Nanobody design against archaeal ribosomal protein eL18

An asparagine on a strand of the target, archaeal large ribosomal subunit protein eL18, meets two of this nanobody's binding loops at once. Around it lie a small nonpolar patch and several charged side chains. All structures and binding effects described here are computed, not measured.

Target sequence: MSKKNPRIRKLVKKLKQKSHQEGTKIWKDIAERLEKPRSNYSEVNISKINRHVKEGEDIIVPGKVLGSGRLEKPVNIAALDFSDTAITKIKQADGEHLSIEELIQKNPKGSGITIIG

Starting nanobody: EVQLVESGGGLVQPGGSLRLSCAASGFDVSLYLVAWFRQAPGKEREGVSGIRTKYGTTYYADSVKGRFTISSDNAKNTVYLQMNSLRPEDTAVYYCARTKRLGLEGIGPELYGYWGKGTLVTVSS

Co-folded model of the target and the binder:
Amino acid sequence: MSKKNPRIRKLVKKLKQKSHQEGTKIWKDIAERLEKPRSNYSEVNISKINRHVKEGEDIIVPGKVLGSGRLEKPVNIAALDFSDTAITKIKQADGEHLSIEELIQKNPKGSGITIIG
Amino acid sequence: EVQLVESGGGLVQPGGSLRLSCAASGFDVSLYLVAWFRQAPGKEREGVSGIRTKYGTTYYADSVKGRFTISSDNAKNTVYLQMNSLRPEDTAVYYCARTKRLGLEGIGPELYGYWGKGTLVTVSS
Repeated sequence: MSKKNPRIRKLVKKLKQKSHQEGTKIWKDIAERLEKPRSNYSEVNISKINRHVKEGEDIIVPGKVLGSGRLEKPVNIAALDFSDTAITKIKQADGEHLSIEELIQKNPKGSGITIIG
Repeated sequence: EVQLVESGGGLVQPGGSLRLSCAASGFDVSLYLVAWFRQAPGKEREGVSGIRTKYGTTYYADSVKGRFTISSDNAKNTVYLQMNSLRPEDTAVYYCARTKRLGLEGIGPELYGYWGKGTLVTVSS
């Protein structure tokens, strides 16, 4: 993972630090996924998220959220990127889209987070 | 349907205590920011205190810090406001509210979309 994106390098470092600080594996797991080549990053449609989540759940997509499908539950979704359609559908379902950095601040222990992708 | 039902208001002397309850239905109180607001006659509705147990988050207005304590009983889906050392200035209708959607933070009234009918608290002059 040389470097292509300074934001991704900073995020990986922050994730590993947070994993160590909190004694949890979730942030390290995400960091390791993001260290792989970009071609391995997830692209996940709203429909897949809808099939796998409960109301109020915190979700990480290690990649991009795409706008195909329906979201029927309010959820907090963190990702590297979102299509405009995905953002709209998340908002219409009373959920929230976040950066991964923002989710770390809200839920530093990583409790109850589901990785999709 | 989201519903919030306040109870526990009444008349109390200055320096007294009162405990308000907010029974919620149609959503899990632990997942959302739920807050108490108050409105005195002729004044704007103001945030008093908020809680979101999923993240261990609480908010207090400066005017009530050290006197009021917010808590929840998630098994009963109920949020409480313990009000101690009450003053005449605390006289208001107190409202329980939930944010419009997940992830909103703070106790600004514009963030809240589901409101109870309110319970009157009168601190005798």

Numbering is sequential along each chain and follows no antibody scheme. The asparagine is target N76, which initially touches binder Y55 in CDR2 and binder L102 in CDR3. Every replacement is in the binder, and each candidate is built from and compared with the working design, the best one so far.

Candidate 1. If we introduce L102H, predicted binding is far looser. Binder L102 rests against target G56, P74, V75 and N76, and forms a backbone hydrogen bond with target D94. The variant has no reliable pose, probably because a polar ring suits this largely nonpolar patch poorly.

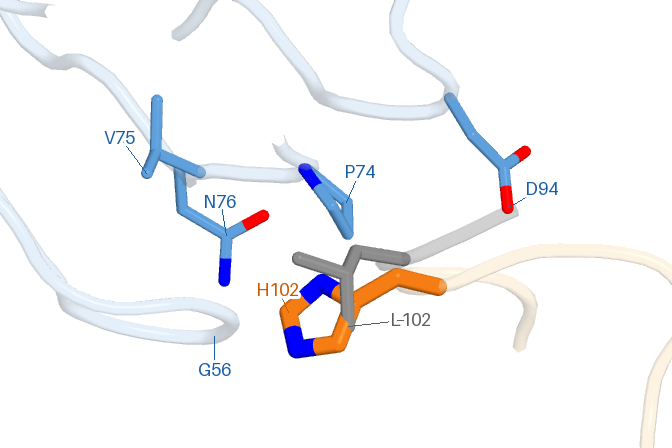
L102H beside target G56, P74, V75, N76 and D94, with the old side chain gray, the new one orange and target residues blue. Only one of the repeated predictions is pictured each time, with dashes for its possible hydrogen bonds; the text goes by what most predictions agree on, which may be fewer bonds.

Candidate 2. The R101S and L102Y variant is predicted to underperform the working design by a wide margin. Serine shortens a CDR3 side chain that lies against target D94, while tyrosine brings a bulky ring to the leucine's patch. No dependable complex emerges, and the two effects cannot be separated.

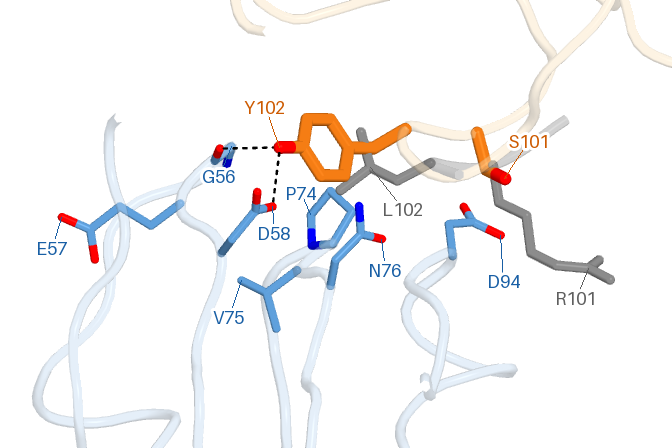
R101S and L102Y near target G56, P74, V75, N76 and D94.

Candidate 3. Introduced into CDR3, G113A is a predicted improvement for binding. Neither residue keeps a steady contact with the target, so the contacts do not explain the gain. G113A enters the working design.

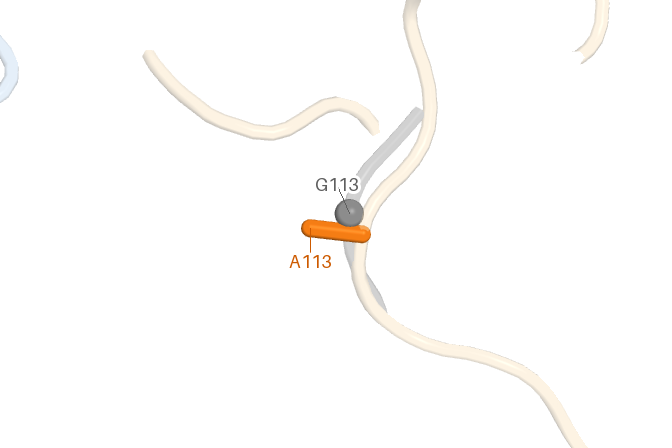
G113A, with no target residue close enough to draw.

Candidate 4. After Y55L, the binder is expected to hold the target far more loosely. Binder Y55 hydrogen-bonds to target D58 and N76 and lies against target D58, K106 and N107. Leucine has neither the ring nor the hydroxyl, which may be why the variant cannot be placed with confidence.

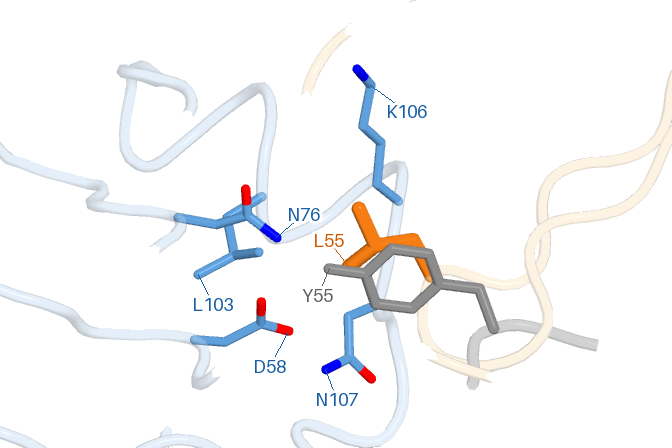
Y55L among target D58, N76, L103, K106 and N107.

Candidate 5. With K54N in CDR2, we see much looser binding in the model. Binder K54 forms a salt bridge with target D58 and a hydrogen bond to the backbone of target G56. The variant finds no convincing pose, suggesting that asparagine lacks the necessary charge or reach.

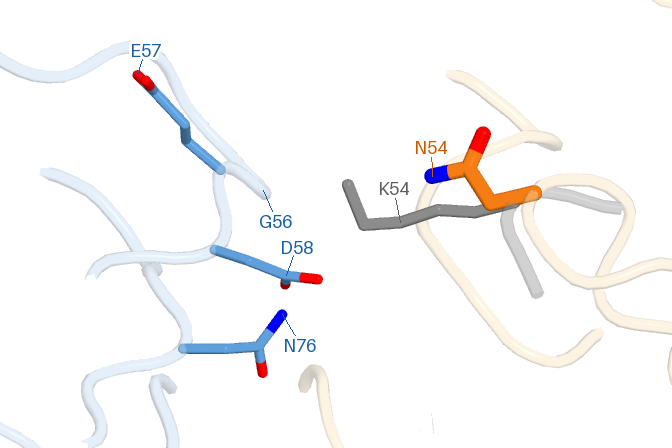
Binder K54N, laid onto the earlier pose, near target G56, E57, D58 and N76.

Candidate 6. The L102I and G103K variant falls far short of the working design in computed binding, and its placement is uncertain. Isoleucine moves the side-chain branch where leucine meets target P74, V75 and N76. Lysine adds bulk and positive charge where glycine only grazes target N76, E96 and K106. Either change could be responsible.

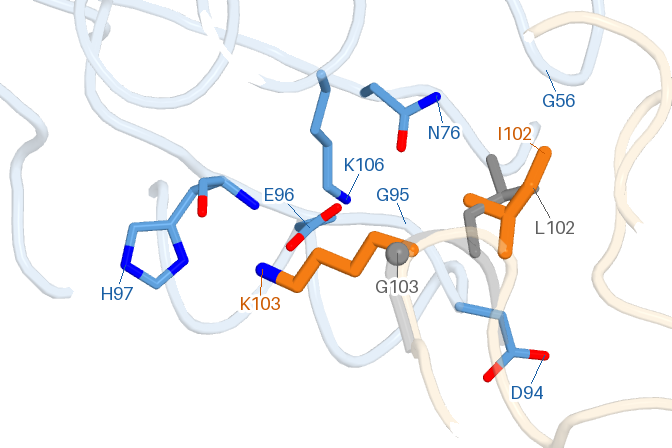
L102I and G103K, laid onto the earlier pose, near target N76, D94, E96 and K106.

Candidate 7. G103S is a predicted setback for binding. Where glycine makes little contact, serine gains a hydrogen bond to target N76 and leans on target E96. These gains do not explain the loss, though the loop may need glycine's backbone freedom.

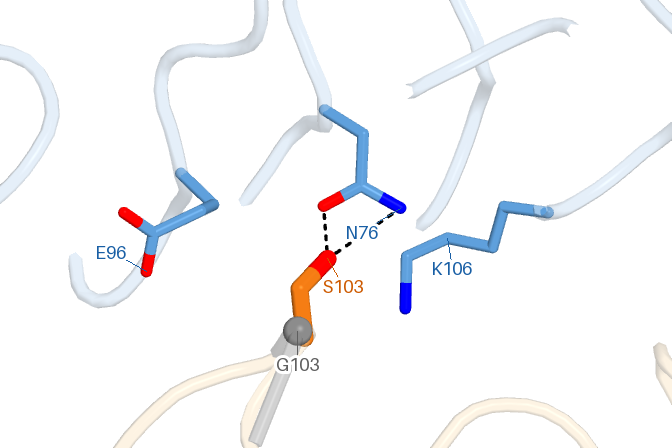
G103S beside target N76, E96 and K106.

Candidate 8. After L102M, the modelled hold is looser than the working design's. Methionine keeps the contacts with target P74, N76 and D94 and touches G56, but leaves V75. Elsewhere, binder R101 meets target K91, and binder Y32 loses its hydrogen bond to target E55. An unbranched chain may fit the patch less well.

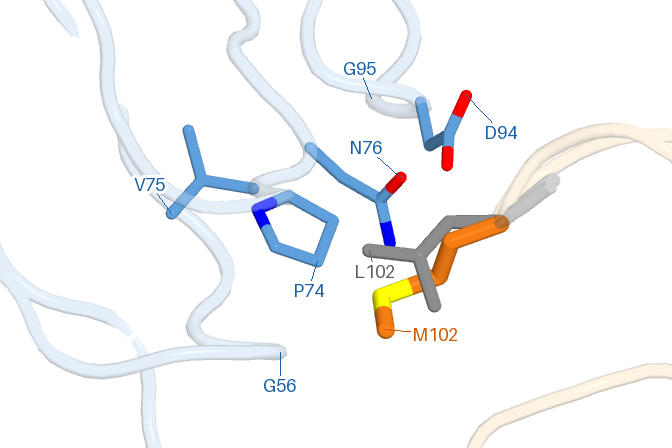
L102M with target G56, P74, V75, N76 and D94.

Candidate 9. If we introduce L31G and L102D, predicted binding is far weaker, with no trustworthy pose. Glycine removes a CDR1 side chain that touches target G56, and aspartate brings a charge to the nonpolar surface of target P74 and V75. Both are plausible costs, but neither is isolated.

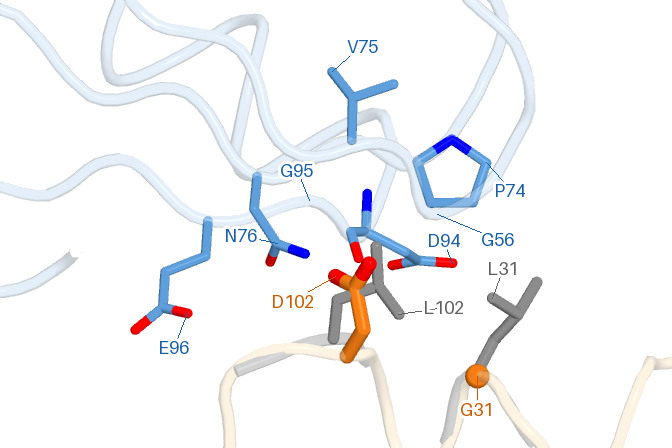
L31G and L102D, laid onto the earlier pose, near target G56, P74, V75 and D94.

Candidate 10. The L102V variant underperforms the working design in predicted binding. Valine retains target P74 and V75 and the backbone bond to D94, but no longer reaches N76. Binder R101 gains contacts with target K91 and G95, apparently too little to offset the shorter side chain.

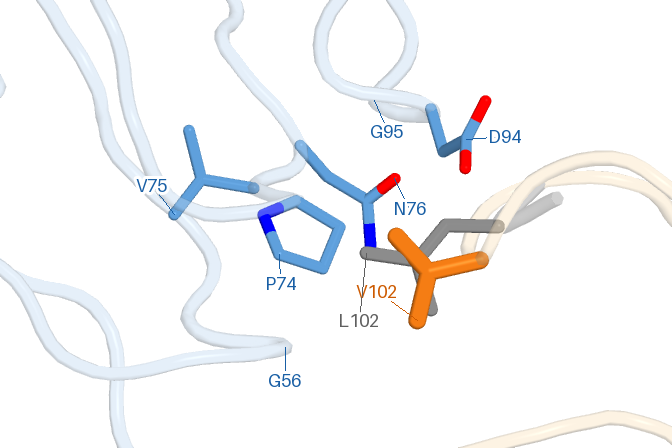
L102V with target P74, V75, N76, D94 and G95.

Candidate 11. Introduced into this binder, Y55F is a large computed setback, leaving no reliable pose. Phenylalanine keeps the ring but lacks the hydroxyl that bonds to target D58 and N76. Ring packing alone therefore seems insufficient.

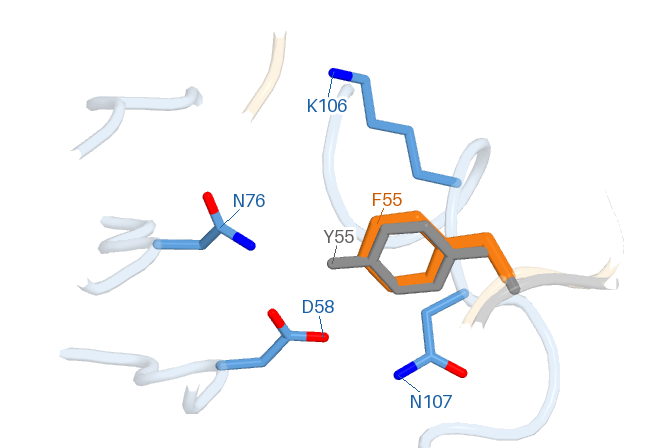
Y55F beside target D58, N76, K106 and N107.

Candidate 12. After R52L in CDR2, the binder is predicted to hold on more tightly. Arginine sits close to target K106, another positive charge, whereas leucine makes no lasting contact, so relief of repulsion is the likely reason. The gain comes even though binder Y55 loses its bond to target N76 and binder R101 approaches the like-charged target K91. R52L joins G113A in the working design.

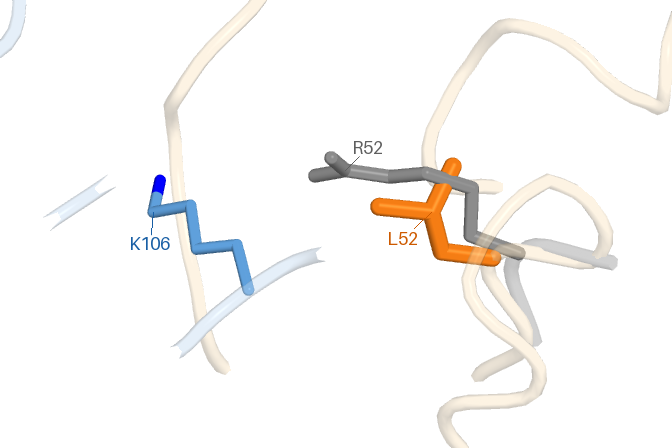
R52L near target K106.

Candidate 13. If we introduce L102H into this updated design, modelled binding is again far looser. Leucine here nestles against target P74, V75, N76 and G95, while histidine yields no credible pose. The apparent mismatch persists despite the changes elsewhere.

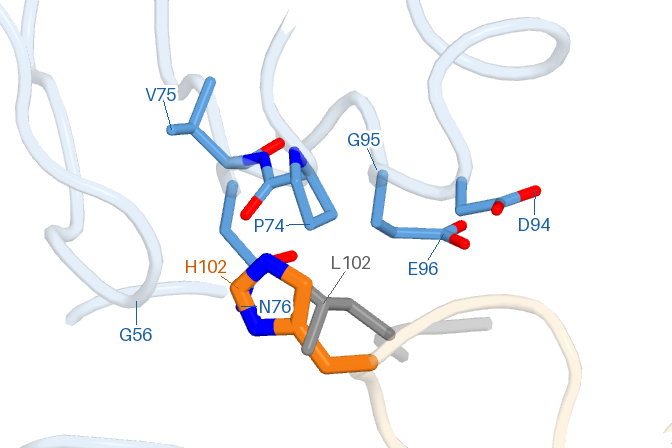
L102H with target P74, V75, N76, D94 and G95.

Candidate 14. The L31E variant's predicted binding lags far behind the working design's. Binder L31 only brushes target E55 and G56, yet with glutamate the complex cannot be modelled confidently. Repulsion from target E55 is a plausible cause.

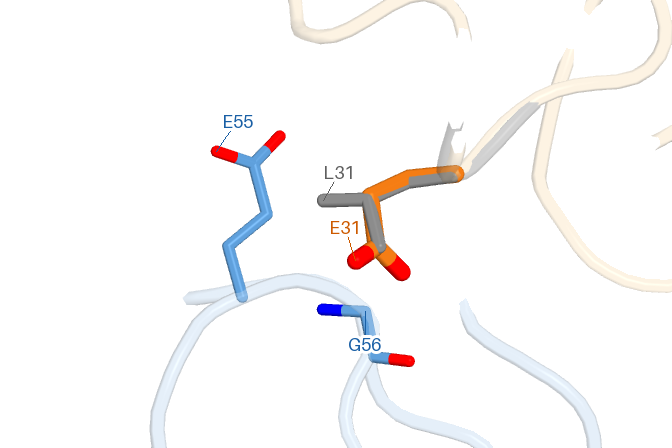
L31E, laid onto the earlier pose, beside target E55 and G56.

Candidate 15. Together, Y32L in CDR1 and G108P in CDR3 are a predicted improvement. Binder position 32 trades a hydrogen bond to target E55 for packing against E55 and G56, while position 108 has no steady contact before or after. Binder D28 gains a salt bridge with target K54, binder L31 settles against the same lysine, and binder Y55 regains its bond to target N76. Binder R101 moves away from target K91, and the salt bridges from binder R101 to target E96 and binder E105 to target K106 disappear. Closer CDR1 packing or a stiffer CDR3 could account for the gain. Both replacements are carried forward.

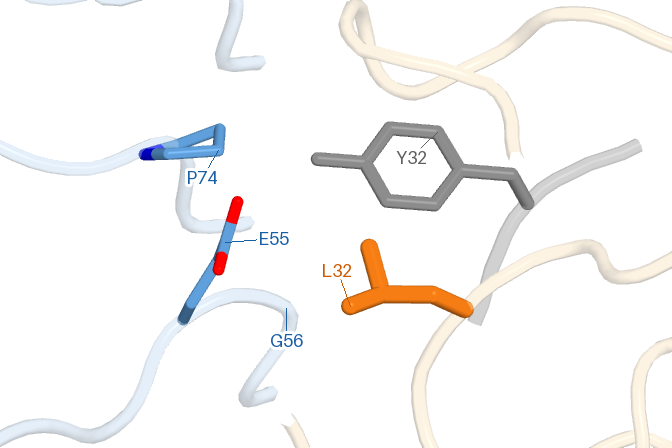
Y32L beside target E55, G56 and P74.

Candidate 16. After L31F, the computed hold on the target is far looser. Phenylalanine keeps leucine's contacts with target K54 and G56 and adds E57. However, binder K100 and R101 lose their packing against target D94, as does binder L102 against target N76. The larger ring may shift the binder enough to unseat CDR3.

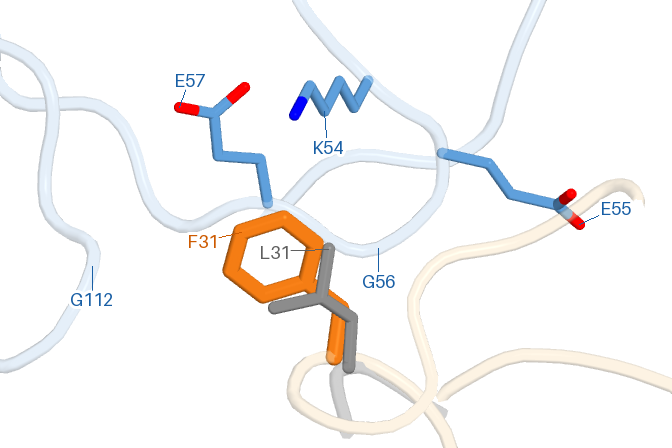
L31F beside target K54, E55, G56 and E57.

The best design overall is candidate 15, which carries Y32L, R52L, G108P and G113A. Its predicted binding is far better than the starting nanobody's, and its interface is modelled with confidence.

Final sequence: EVQLVESGGGLVQPGGSLRLSCAASGFDVSLLLVAWFRQAPGKEREGVSGILTKYGTTYYADSVKGRFTISSDNAKNTVYLQMNSLRPEDTAVYYCARTKRLGLEGIPPELYAYWGKGTLVTVSS

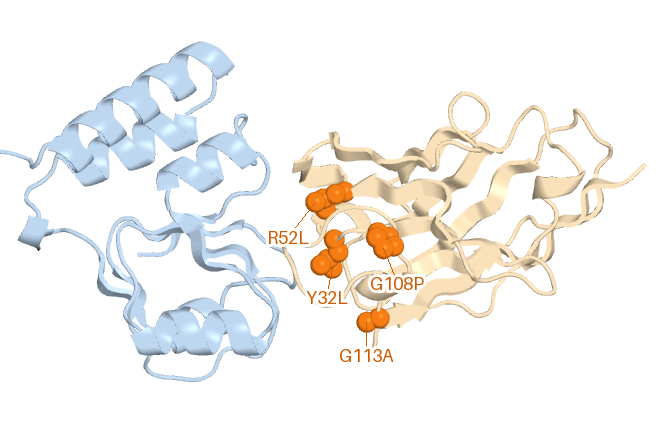
The whole final complex, with the target pale blue, the binder pale orange and side chains that differ from the start as orange spheres.

The predictions favor an interface carried by binder L102, Y55 and K54. Position 102 is best served by leucine, which covers target P74, V75 and N76 while its backbone bonds to D94. Position 55 needs tyrosine with its hydroxyl, and position 54 a long, positive side chain, both directed at target D58. In CDR1, leucines at 31 and 32 lie along the target loop from K54 to G56, flanked by salt bridges from binder D28 to target K54 and binder R98 to target E55.

The predictions also favor glycine at binder position 103, alanine at 113 and an uncharged residue at 52, with proline at 108 supported only alongside L32. They argue against arginine at 52 beside target K106, an acidic or bulky aromatic side chain at binder position 31, and a shorter, unbranched or polar substitute for binder L102.